One tyrosine does a lot of work at this site. It sits on a helix of the target, flat and greasy but with a polar tip, and four different side chains of the starting binder touch it. Around it the surface changes character quickly: leucines and a phenylalanine on one side, serines, lysines and acids on the other. The target is 13822_t:CDS:1, a protein from Gigasporaceae, and the binder is a 71-residue minibinder. Everything said here about structure and binding comes from computer prediction, and nothing has been measured.

Target sequence: MEHLCEDMFFAALKDYQCEKYEASFEKFKKAAYKYIANSKYKDYAKYYLALHYKLGKPIKNDKKAYELFNEVTRAQSDSKYKDYAKYHLALHYKDIKNYKNAYDLFNQVAKSNSRYNDDAKYMLAKCYESGRGVGKDYKRAFDIYLDLLGGKSHYENSDKKYYNKELEDDVKFKLANCYSNGQGVAKDDNKAYQLYLDLSKSKKY
Starting binder: MSVRSRLGRLLAEMRADEEDPDGWSADDLENHRNVRAHFERIVREREARGRPLTDEQAEEIIRFLERLRRR

In silico complex, binder last:
Amino acid sequence: MEHLCEDMFFAALKDYQCEKYEASFEKFKKAAYKYIANSKYKDYAKYYLALHYKLGKPIKNDKKAYELFNEVTRAQSDSKYKDYAKYHLALHYKDIKNYKNAYDLFNQVAKSNSRYNDDAKYMLAKCYESGRGVGKDYKRAFDIYLDLLGGKSHYENSDKKYYNKELEDDVKFKLANCYSNGQGVAKDDNKAYQLYLDLSKSKKY
Amino acid sequence: MSVRSRLGRLLAEMRADEEDPDGWSADDLENHRNVRAHFERIVREREARGRPLTDEQAEEIIRFLERLRRR
């Protein structure tokens, strides 16, 4: 019973990684709902099924994505997917302008050992920068951006170490803005200038 | 046209782009404005001090800004 759900989950994941999204979607639905026996792979499958609905590959349904991410966060099994689901819920709350709930969830993920730890810290800094879901605080935003750039990922858990060059470049852009406008740090046009020009070598900028 | 005149024109074109931001996210528009304003200030302040940007510095800025605009 459990191994059938597990086998279906890994078959679905293989299709997902090969970008066979229709096959992956159908297999994740089976892993999540077809089998009666309780299995941690049901919750893992619900996470990926939620991703399918969020991305619209093949069918976009933001309501179902949200419901599935919530189910994953409440799952009894302890797994990395709980923190992953919290991150996506936080993004959903931000998109529907429920900034308080977005901030609260980003804060929880930023304190976790998730692969989304640095991504959540970046989103927290943006919350402080804009005053969305929390009082505006340029100093806190700057300190977070500086921590993200100056340190390697603080992520040392069982997940593989994750380096995100695109996030690093986004953080450089935000730090340049901070120095250029004196937001949370003394204005320093020379530092802003150098950071902007460093980004000219970026694949994203 | 001089390199500094080219930079001035490019900054003016960026300002015009910001007035028709169809297809831009709010974040992309704000980032574009921040970059433009920063380099406009650099140019203005350097000229006010009698220490204008060198041609090499202006060319480097032009290359960066042109890449930013093409996105």
């Amino acid at each position: 019973m459990e191994h059938l759900c597990e086998d279906m989950f890994f078959a679905a994941l293989k299709d997902y990684q090969c970008e066979k999204y229709e096959a992956s979607f159908e297999k994740f639905k089976k892993a999540a709902y077809k089998y009666i026996a309780n299995s941690k792979y049901k919750d893992y499958a619900k996470y990926y099924l939620a991703l399918h609905y969020k991305l619209g590959k093949p069918i976009k349904n933001d309501k179902k994505a949200y419901e599935l991410f919530n189910e994953v966060t409440r799952a009894q099994s302890d797994s990395k997917y709980k923190d992953y689901a919290k991150y996506h819920l936080a993004l959903h709350y931000k998109d529907i302008k429920n900034y308080k709930n977005a901030y609260d969830l980003f804060n929880q993920v930023a304190k976790s050992n998730s692969r989304y730890n640095d991504d959540a810290k970046y989103m927290l800094a943006k919350c402080y920068e804009s005053g969305r879901g929390v009082g505006k605080d340029y100093k806190r935003a700057f300190d977070i951006y500086l921590d993200l750039l100056g340190g390697k990922s603080h992520y040392e858990n069982s997940d593989k170490k994750y380096y995100n060059k695109e996030l690093e470049d986004d953080v450089k852009f935000k730090l340049a803005n901070c120095y250029s406008n004196g937001q949370g740090v003394a204005k320093d046009d020379n530092k802003a200038y150098q950071l902007y020009l460093d980004l000219s070598k970026s694949k994203k900028y | 046209m001089s390199v500094r005149s080219r930079l001035g024109r490019l900054l003016a074109e960026m300002r015009a782009d910001e007035e028709d931001p169809d297809g831009w996210s709010a974040d992309d528009l704000e980032n574009h404005r921040n970059v433009r304003a920063h380099f406009e200030r650099i140019v203005r302040e350097r000229e006010a001090r009698g220490r204008p940007l060198t041609d090499e510095q202006a060319e480097e800025i032009i290359r960066f800004l042109e890449r930013l605009r093409r996105r």

That tyrosine is the target's Y196. In the starting design, the binder's V35, H38 and F39 reach it from helix 2, and F64 reaches it from helix 3. Further along helix 2, D27 pairs with the target's K126, while R41 pairs with the target's D189. Each variant below is compared with the working design, which changes only when a variant beats it.

What happens when H38, in the middle of helix 2, becomes phenylalanine, H38F?

Prediction: the variant is more likely to bind, by the model, and H38F is carried forward. H38 hydrogen-bonds to the target's S180 and also touches D189, A192, Y193 and Y196. F38 gives up the hydrogen bond but keeps all five neighbors. A likely reason is that a greasy aromatic ring suits the two tyrosines and the alanine better than a polar one.

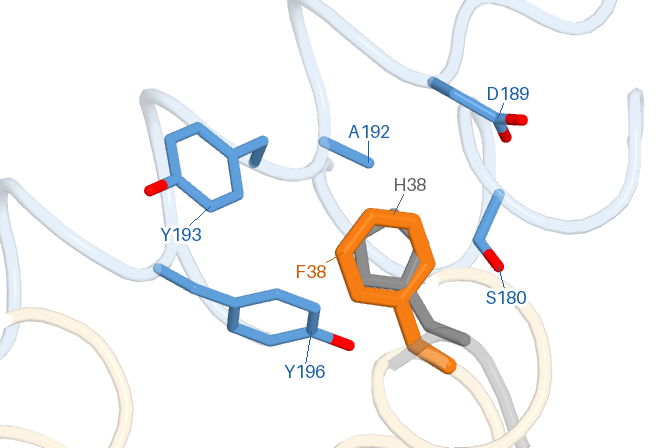
Close-up of H38F, with the old side chain in gray, the new one in orange and the target's S180, D189, A192, Y193 and Y196 in blue. These views use one predicted model apiece and draw its polar contacts as dashes; the text follows the consensus of the predictions, so the two can differ.

What do R41N/R67D do, one edit on helix 2 and the other near the end of helix 3?

Prediction: by the model, this variant is about as likely to bind as the working design, which stays as it was. R41 hydrogen-bonds to S180 and forms a salt bridge with D189 on the target; N41 has no lasting contact there. R67 hydrogen-bonds to the backbone of the target's S200 and rests on Y205, and D67 has only a slight touch on both. The contacts don't explain why so much can be lost at so little cost.

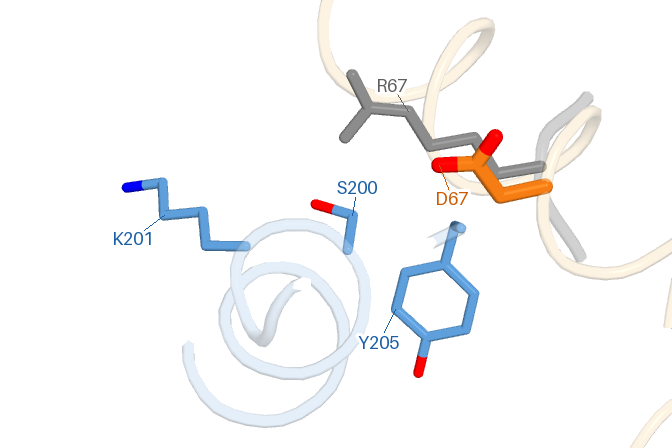
Close-up of R67D, with the target's S200, K201 and Y205.

How does the start of helix 2 respond to D27G/N31S?

Prediction: the variant is much less likely to bind, by the model, so neither edit is kept. D27 forms a salt bridge with the target's K126, and glycine, having no side chain, cannot. S31 still touches the target's F173, as N31 does. Nearby, the binder's E30 loses its salt bridge with K174, and N34 loses its hydrogen bond to N177. The missing acid probably contributes, but the two edits can't be told apart here.

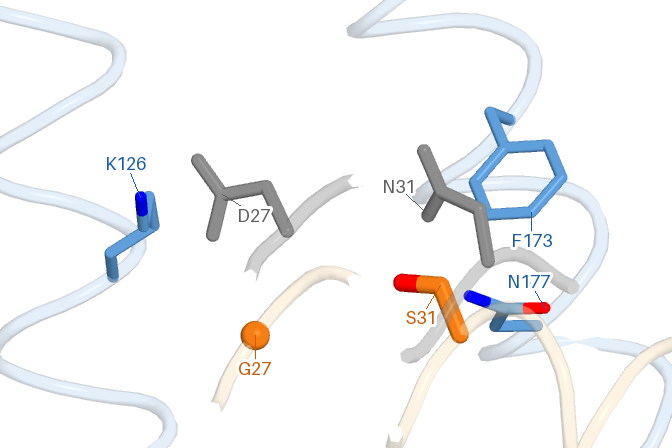
Close-up of D27G and N31S, with the target's K126, F173 and N177.

What if two aromatic rings facing Y196 are trimmed together, F38A/F64L?

Prediction: much less likely to bind, by the model, and the working design is unchanged. F38 covers the target's S180, D189, A192, Y193 and Y196, while F64 lies against Y196, L199 and S200. With both edits in place, the model no longer settles on a way for the two proteins to dock, so there are no new contacts to read. Lost greasy surface is a plausible cause, though the share of each edit is unknown.

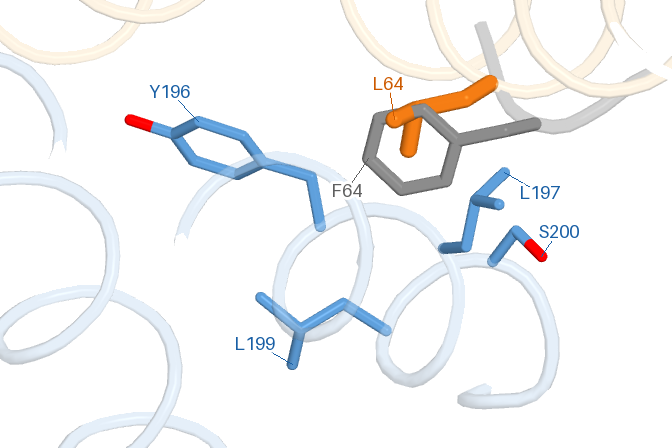
Close-up of F64L, with the target's Y196, L197, L199 and S200.

What do N31Y/I42V do, one adding a ring and the other shortening a side chain, both on helix 2?

Prediction: by the model, the variant is far less likely to bind, and it is set aside. Y31 keeps N31's contact with the target's F173 and adds one with Y205. V42, smaller than isoleucine, loses the contact that I42 makes with D189. One contact gained and one lost don't account for so large a drop.

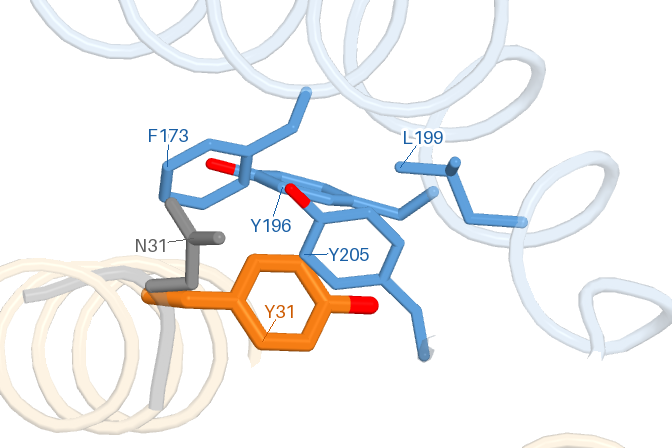
Close-up of N31Y, with the target's F173, Y196, L199 and Y205.

Does the length of the acid at position 27 matter, as tested by D27E alone?

Prediction: this variant is less likely to bind, by the model, and D27 stays. E27 keeps the salt bridge with the target's K126 and even gains a hydrogen bond to Y122. It also comes close to the target's D170, another negative charge. That repulsion may offset the gain, since the longer side chain carries the same charge to a less friendly spot.

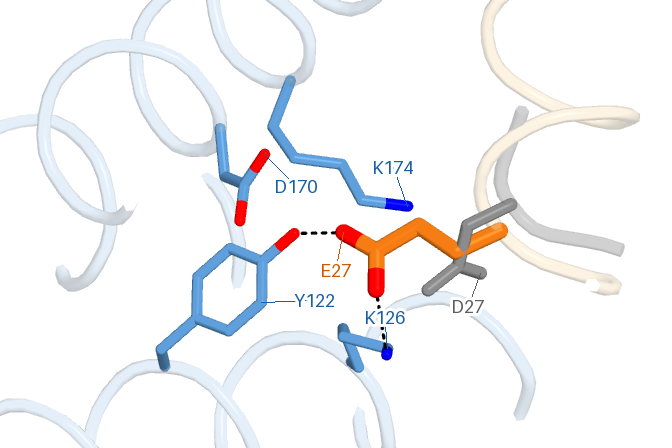
Close-up of D27E, with the target's Y122, K126, D170 and K174.

What do R41K/R67D do, with a lysine on helix 2 and an aspartate on helix 3?

Prediction: the variant is more likely to bind, by the model, and both edits join the working design. K41 keeps R41's salt bridge with the target's D189 and its hydrogen bond to the backbone of S180, but drops the one to the S180 side chain. D67 trades R67's contacts with S200 and Y205 for one with K203, which has the opposite charge. The earlier R41N/R67D variant shares the D67 edit and only matched the same working design, so with D67 present lysine is favored over asparagine at 41. A positive charge facing D189 is the likely reason.

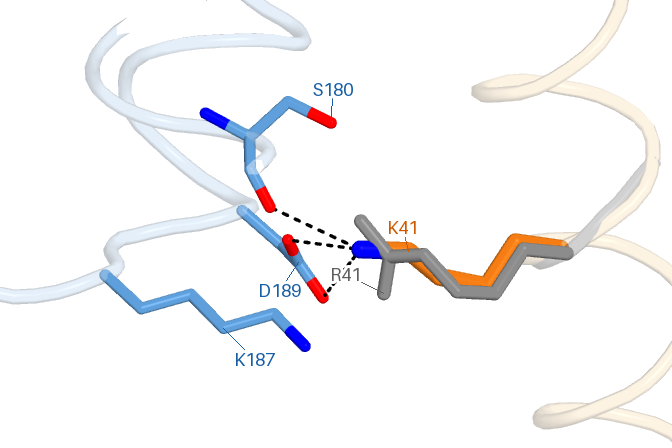
Close-up of R41K, with the target's S180, K187 and D189.

How do two arginines on helix 2 fare, N31R/N34R?

Prediction: much less likely to bind, by the model, so both asparagines remain. The direct contacts look healthy: R31 gains a salt bridge with the target's D170 and still touches F173, and R34 keeps N34's hydrogen bond to N177. The losses are next door, where the binder's E30 no longer pairs with K174 and I42 no longer touches D189. These losses may matter, but they don't clearly explain the size of the fall.

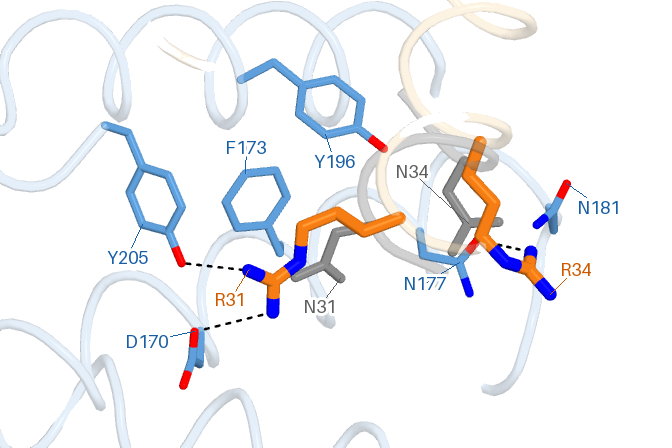
Close-up of N31R and N34R, with the target's D170, F173, N177, N181, Y196 and Y205.

What does a charge do at position 64 of helix 3, F64R?

Prediction: this single edit makes the variant much less likely to bind, by the model, and F64 is retained. F64 touches the target's Y196, L197, L199 and S200. R64 keeps only L197 and S200. A charged side chain is probably a poor match for a patch made largely of leucine and tyrosine.

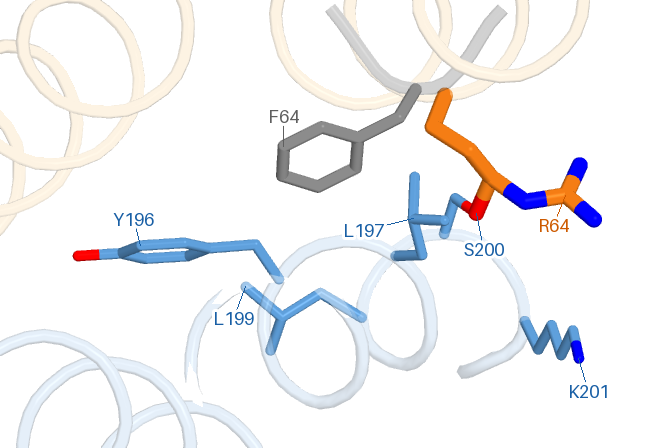
Close-up of F64R, with the target's Y196, L197, L199, S200 and K201.

What do Q57H/R71M do, the first on helix 3 and the second in the binder's tail?

Prediction: the variant is less likely to bind, by the model, and the working design stands. Q57 has only a faint contact with the target's Y193, and H57 has none. R71 forms a salt bridge with the target's D169, though it also sits near the like-charged K203. M71 rests on K203 but, being uncharged, cannot pair with D169. That lost pairing is the likelier cause, though the edits aren't separated.

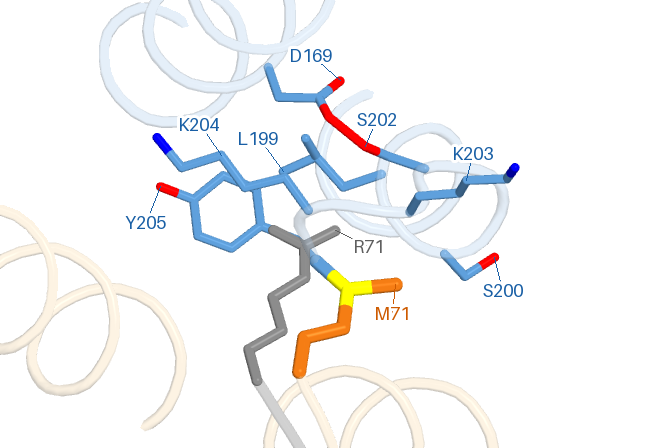
Close-up of R71M, with the target's D169, L199, S200, S202, K203, K204 and Y205.

What do E45Q/F64N do, with two amides in place of an acid and a ring?

Prediction: by the model, this variant is less likely to bind, and neither edit is adopted. E45 sits near the target's D189, a like charge, and Q45 removes that repulsion while keeping a light touch. N64 keeps F64's contact with S200 but loses Y196, L197 and L199. A small polar side chain probably can't replace the ring on that greasy patch, even with new contacts from the binder's K41, D67 and L68 nearby.

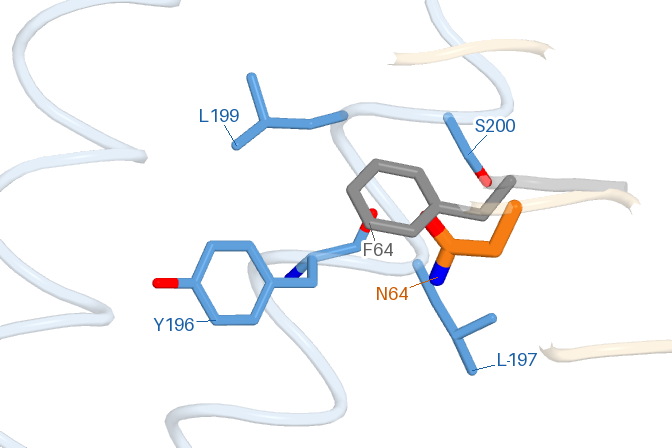
Close-up of F64N, with the target's Y196, L197, L199 and S200.

What do F64G/R71W do, removing one side chain and enlarging another?

Prediction: the variant is far less likely to bind, by the model, and is not kept. G64 has only a trace of contact with the target's S200, where F64 also covers Y196, L197 and L199. W71 finds no lasting contact and loses R71's salt bridge with D169. Both changes strip contacts away, so the blame can't be divided.

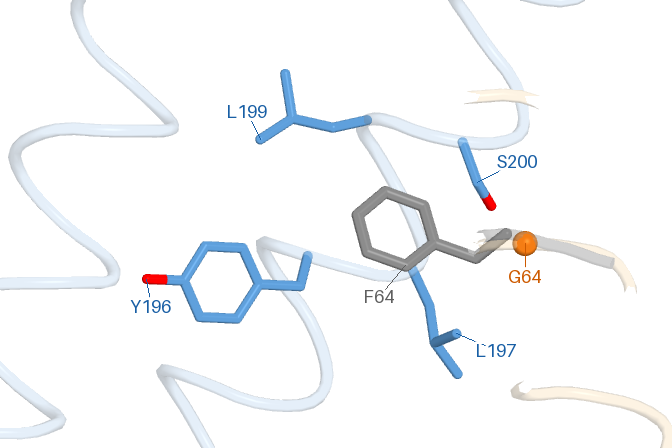
Close-up of F64G, with the target's Y196, L197, L199 and S200.

What do F64I/D67A do, both on helix 3?

Prediction: the variant is more likely to bind, by the model, and both edits are carried forward. I64 keeps F64's contacts with the target's Y196, L197 and S200 and adds Y193, while giving up L199. The binder's L68 now covers L199 and also touches Y196. A67 leaves K203 and sits against S200 instead. One reading is that isoleucine stays greasy while letting its neighbors in, but the two edits arrive together and share the credit.

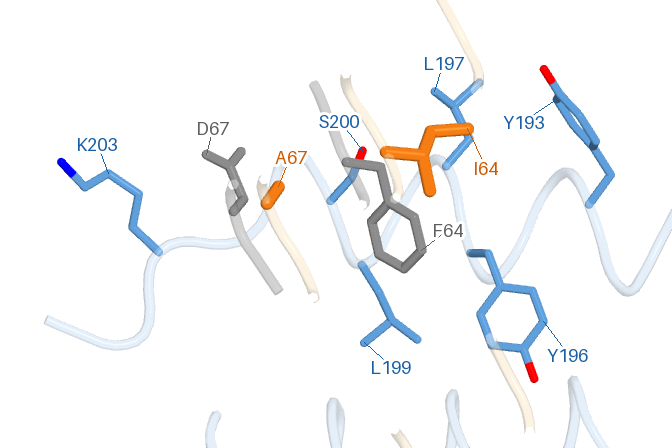
Close-up of F64I and D67A, with the target's Y193, Y196, L197, L199, S200 and K203.

What if the charge at position 45 on helix 2 is reversed, E45K?

Prediction: by the model, the variant is neither more nor less likely to bind, to any clear degree, and E45 stays. E45 faces the target's D189 with a like charge, while K45 forms a salt bridge with it. The binder's K41 also gains a hydrogen bond to S180. Perhaps the new pairing adds little because K41 already pairs with D189.

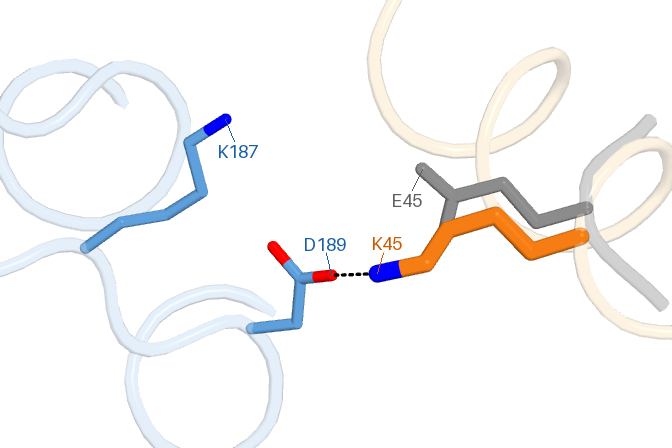
Close-up of E45K, with the target's K187 and D189.

What do F39Q/I42Y do, exchanging polar and aromatic character on helix 2?

Prediction: much less likely to bind, by the model, so both original residues stay. F39 rests on the target's Y193 and Y196, and Q39 hardly reaches either. Y42 loses I42's contact with D189 and gains only a weak one with Y193. The binder's E60 and I61 also come away from Y193. Losing a greasy ring beside two tyrosines is a reasonable suspect, but I42Y may share the blame.

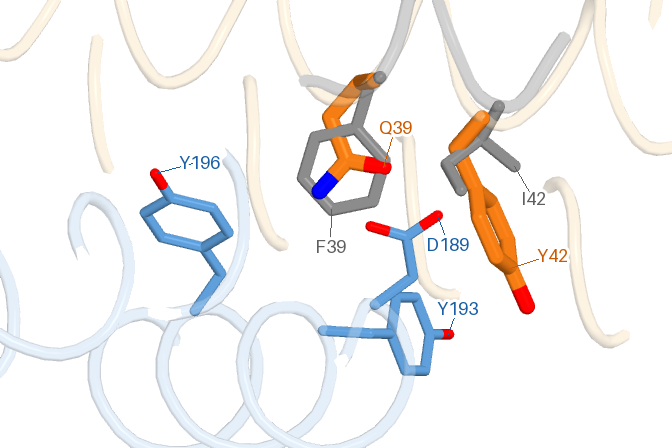
Close-up of F39Q and I42Y, with the target's D189, Y193 and Y196.

What do two leucines do, F38L/E60L?

Prediction: the variant is far less likely to bind, by the model, and the working design is unchanged. F38 touches the target's S180, D189, A192, Y193 and Y196, and E60 hydrogen-bonds to Y193 and touches L197. With both leucines present, the model finds no docking arrangement it trusts. Leucine is greasy but not aromatic, and it can't make E60's hydrogen bond; either loss might matter.

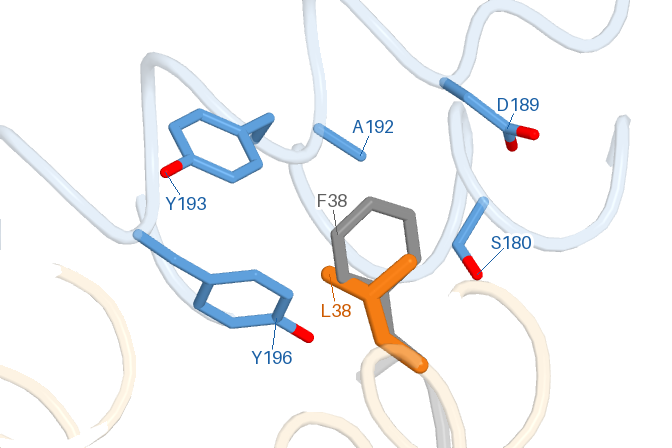
Close-up of F38L, laid onto the earlier design's pose, with the target's S180, D189, A192, Y193 and Y196.

What do N34S/E60F do, one on each helix?

Prediction: by the model, the variant is much less likely to bind, and neither edit is taken up. N34 hydrogen-bonds to the target's N177, and E60 hydrogen-bonds to Y193 while touching L197. Again no dependable placement emerges, so the new side chains' contacts can't be judged. F60 can't make E60's side-chain hydrogen bond, which may hurt, but N34S is not separated from it.

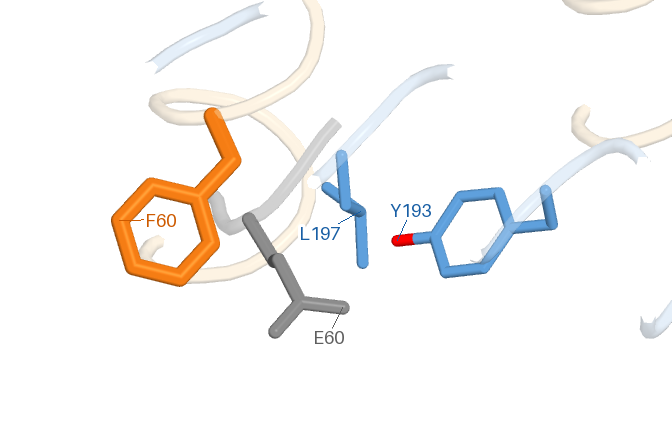
Close-up of E60F, with the target's Y193 and L197.

The best design overall is therefore the working design that holds H38F, R41K, F64I and R67A relative to the start. It is far more likely to bind than the starting design, by the model.

Final design: MSVRSRLGRLLAEMRADEEDPDGWSADDLENHRNVRAFFEKIVREREARGRPLTDEQAEEIIRILEALRRR

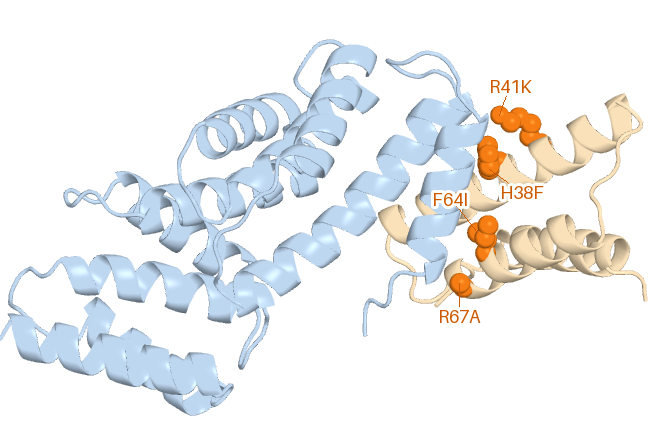
The whole final complex, with the target in pale blue, the binder in pale orange and the side chains that differ from the start as orange spheres.

What does this target want from a binder? The predictions favor a greasy center with well-placed charges around it. At position 38, facing the target's Y193 and Y196, they favor phenylalanine over histidine; alanine and leucine also fare badly there, though each was tried with a second edit. Position 64 wants a greasy side chain against Y196 and L197. Isoleucine does well alongside D67A, arginine alone does badly, and asparagine and glycine do badly in company. F39 looks worth keeping for the same tyrosines, with less certainty.

Among the charges, aspartate at 27 suits K126, and the longer glutamate is less favored. A positive charge at 41 suits D189, with lysine preferred to asparagine when D67 is present. Position 45 tolerates either charge. E60 beside Y193, and R71 near the chain's end, are best left alone until single edits say more. So are N31, N34 and I42, where every replacement came as part of a losing pair. The main things to avoid are polar or missing side chains against the Y196 patch, and a negative charge that reaches toward D170.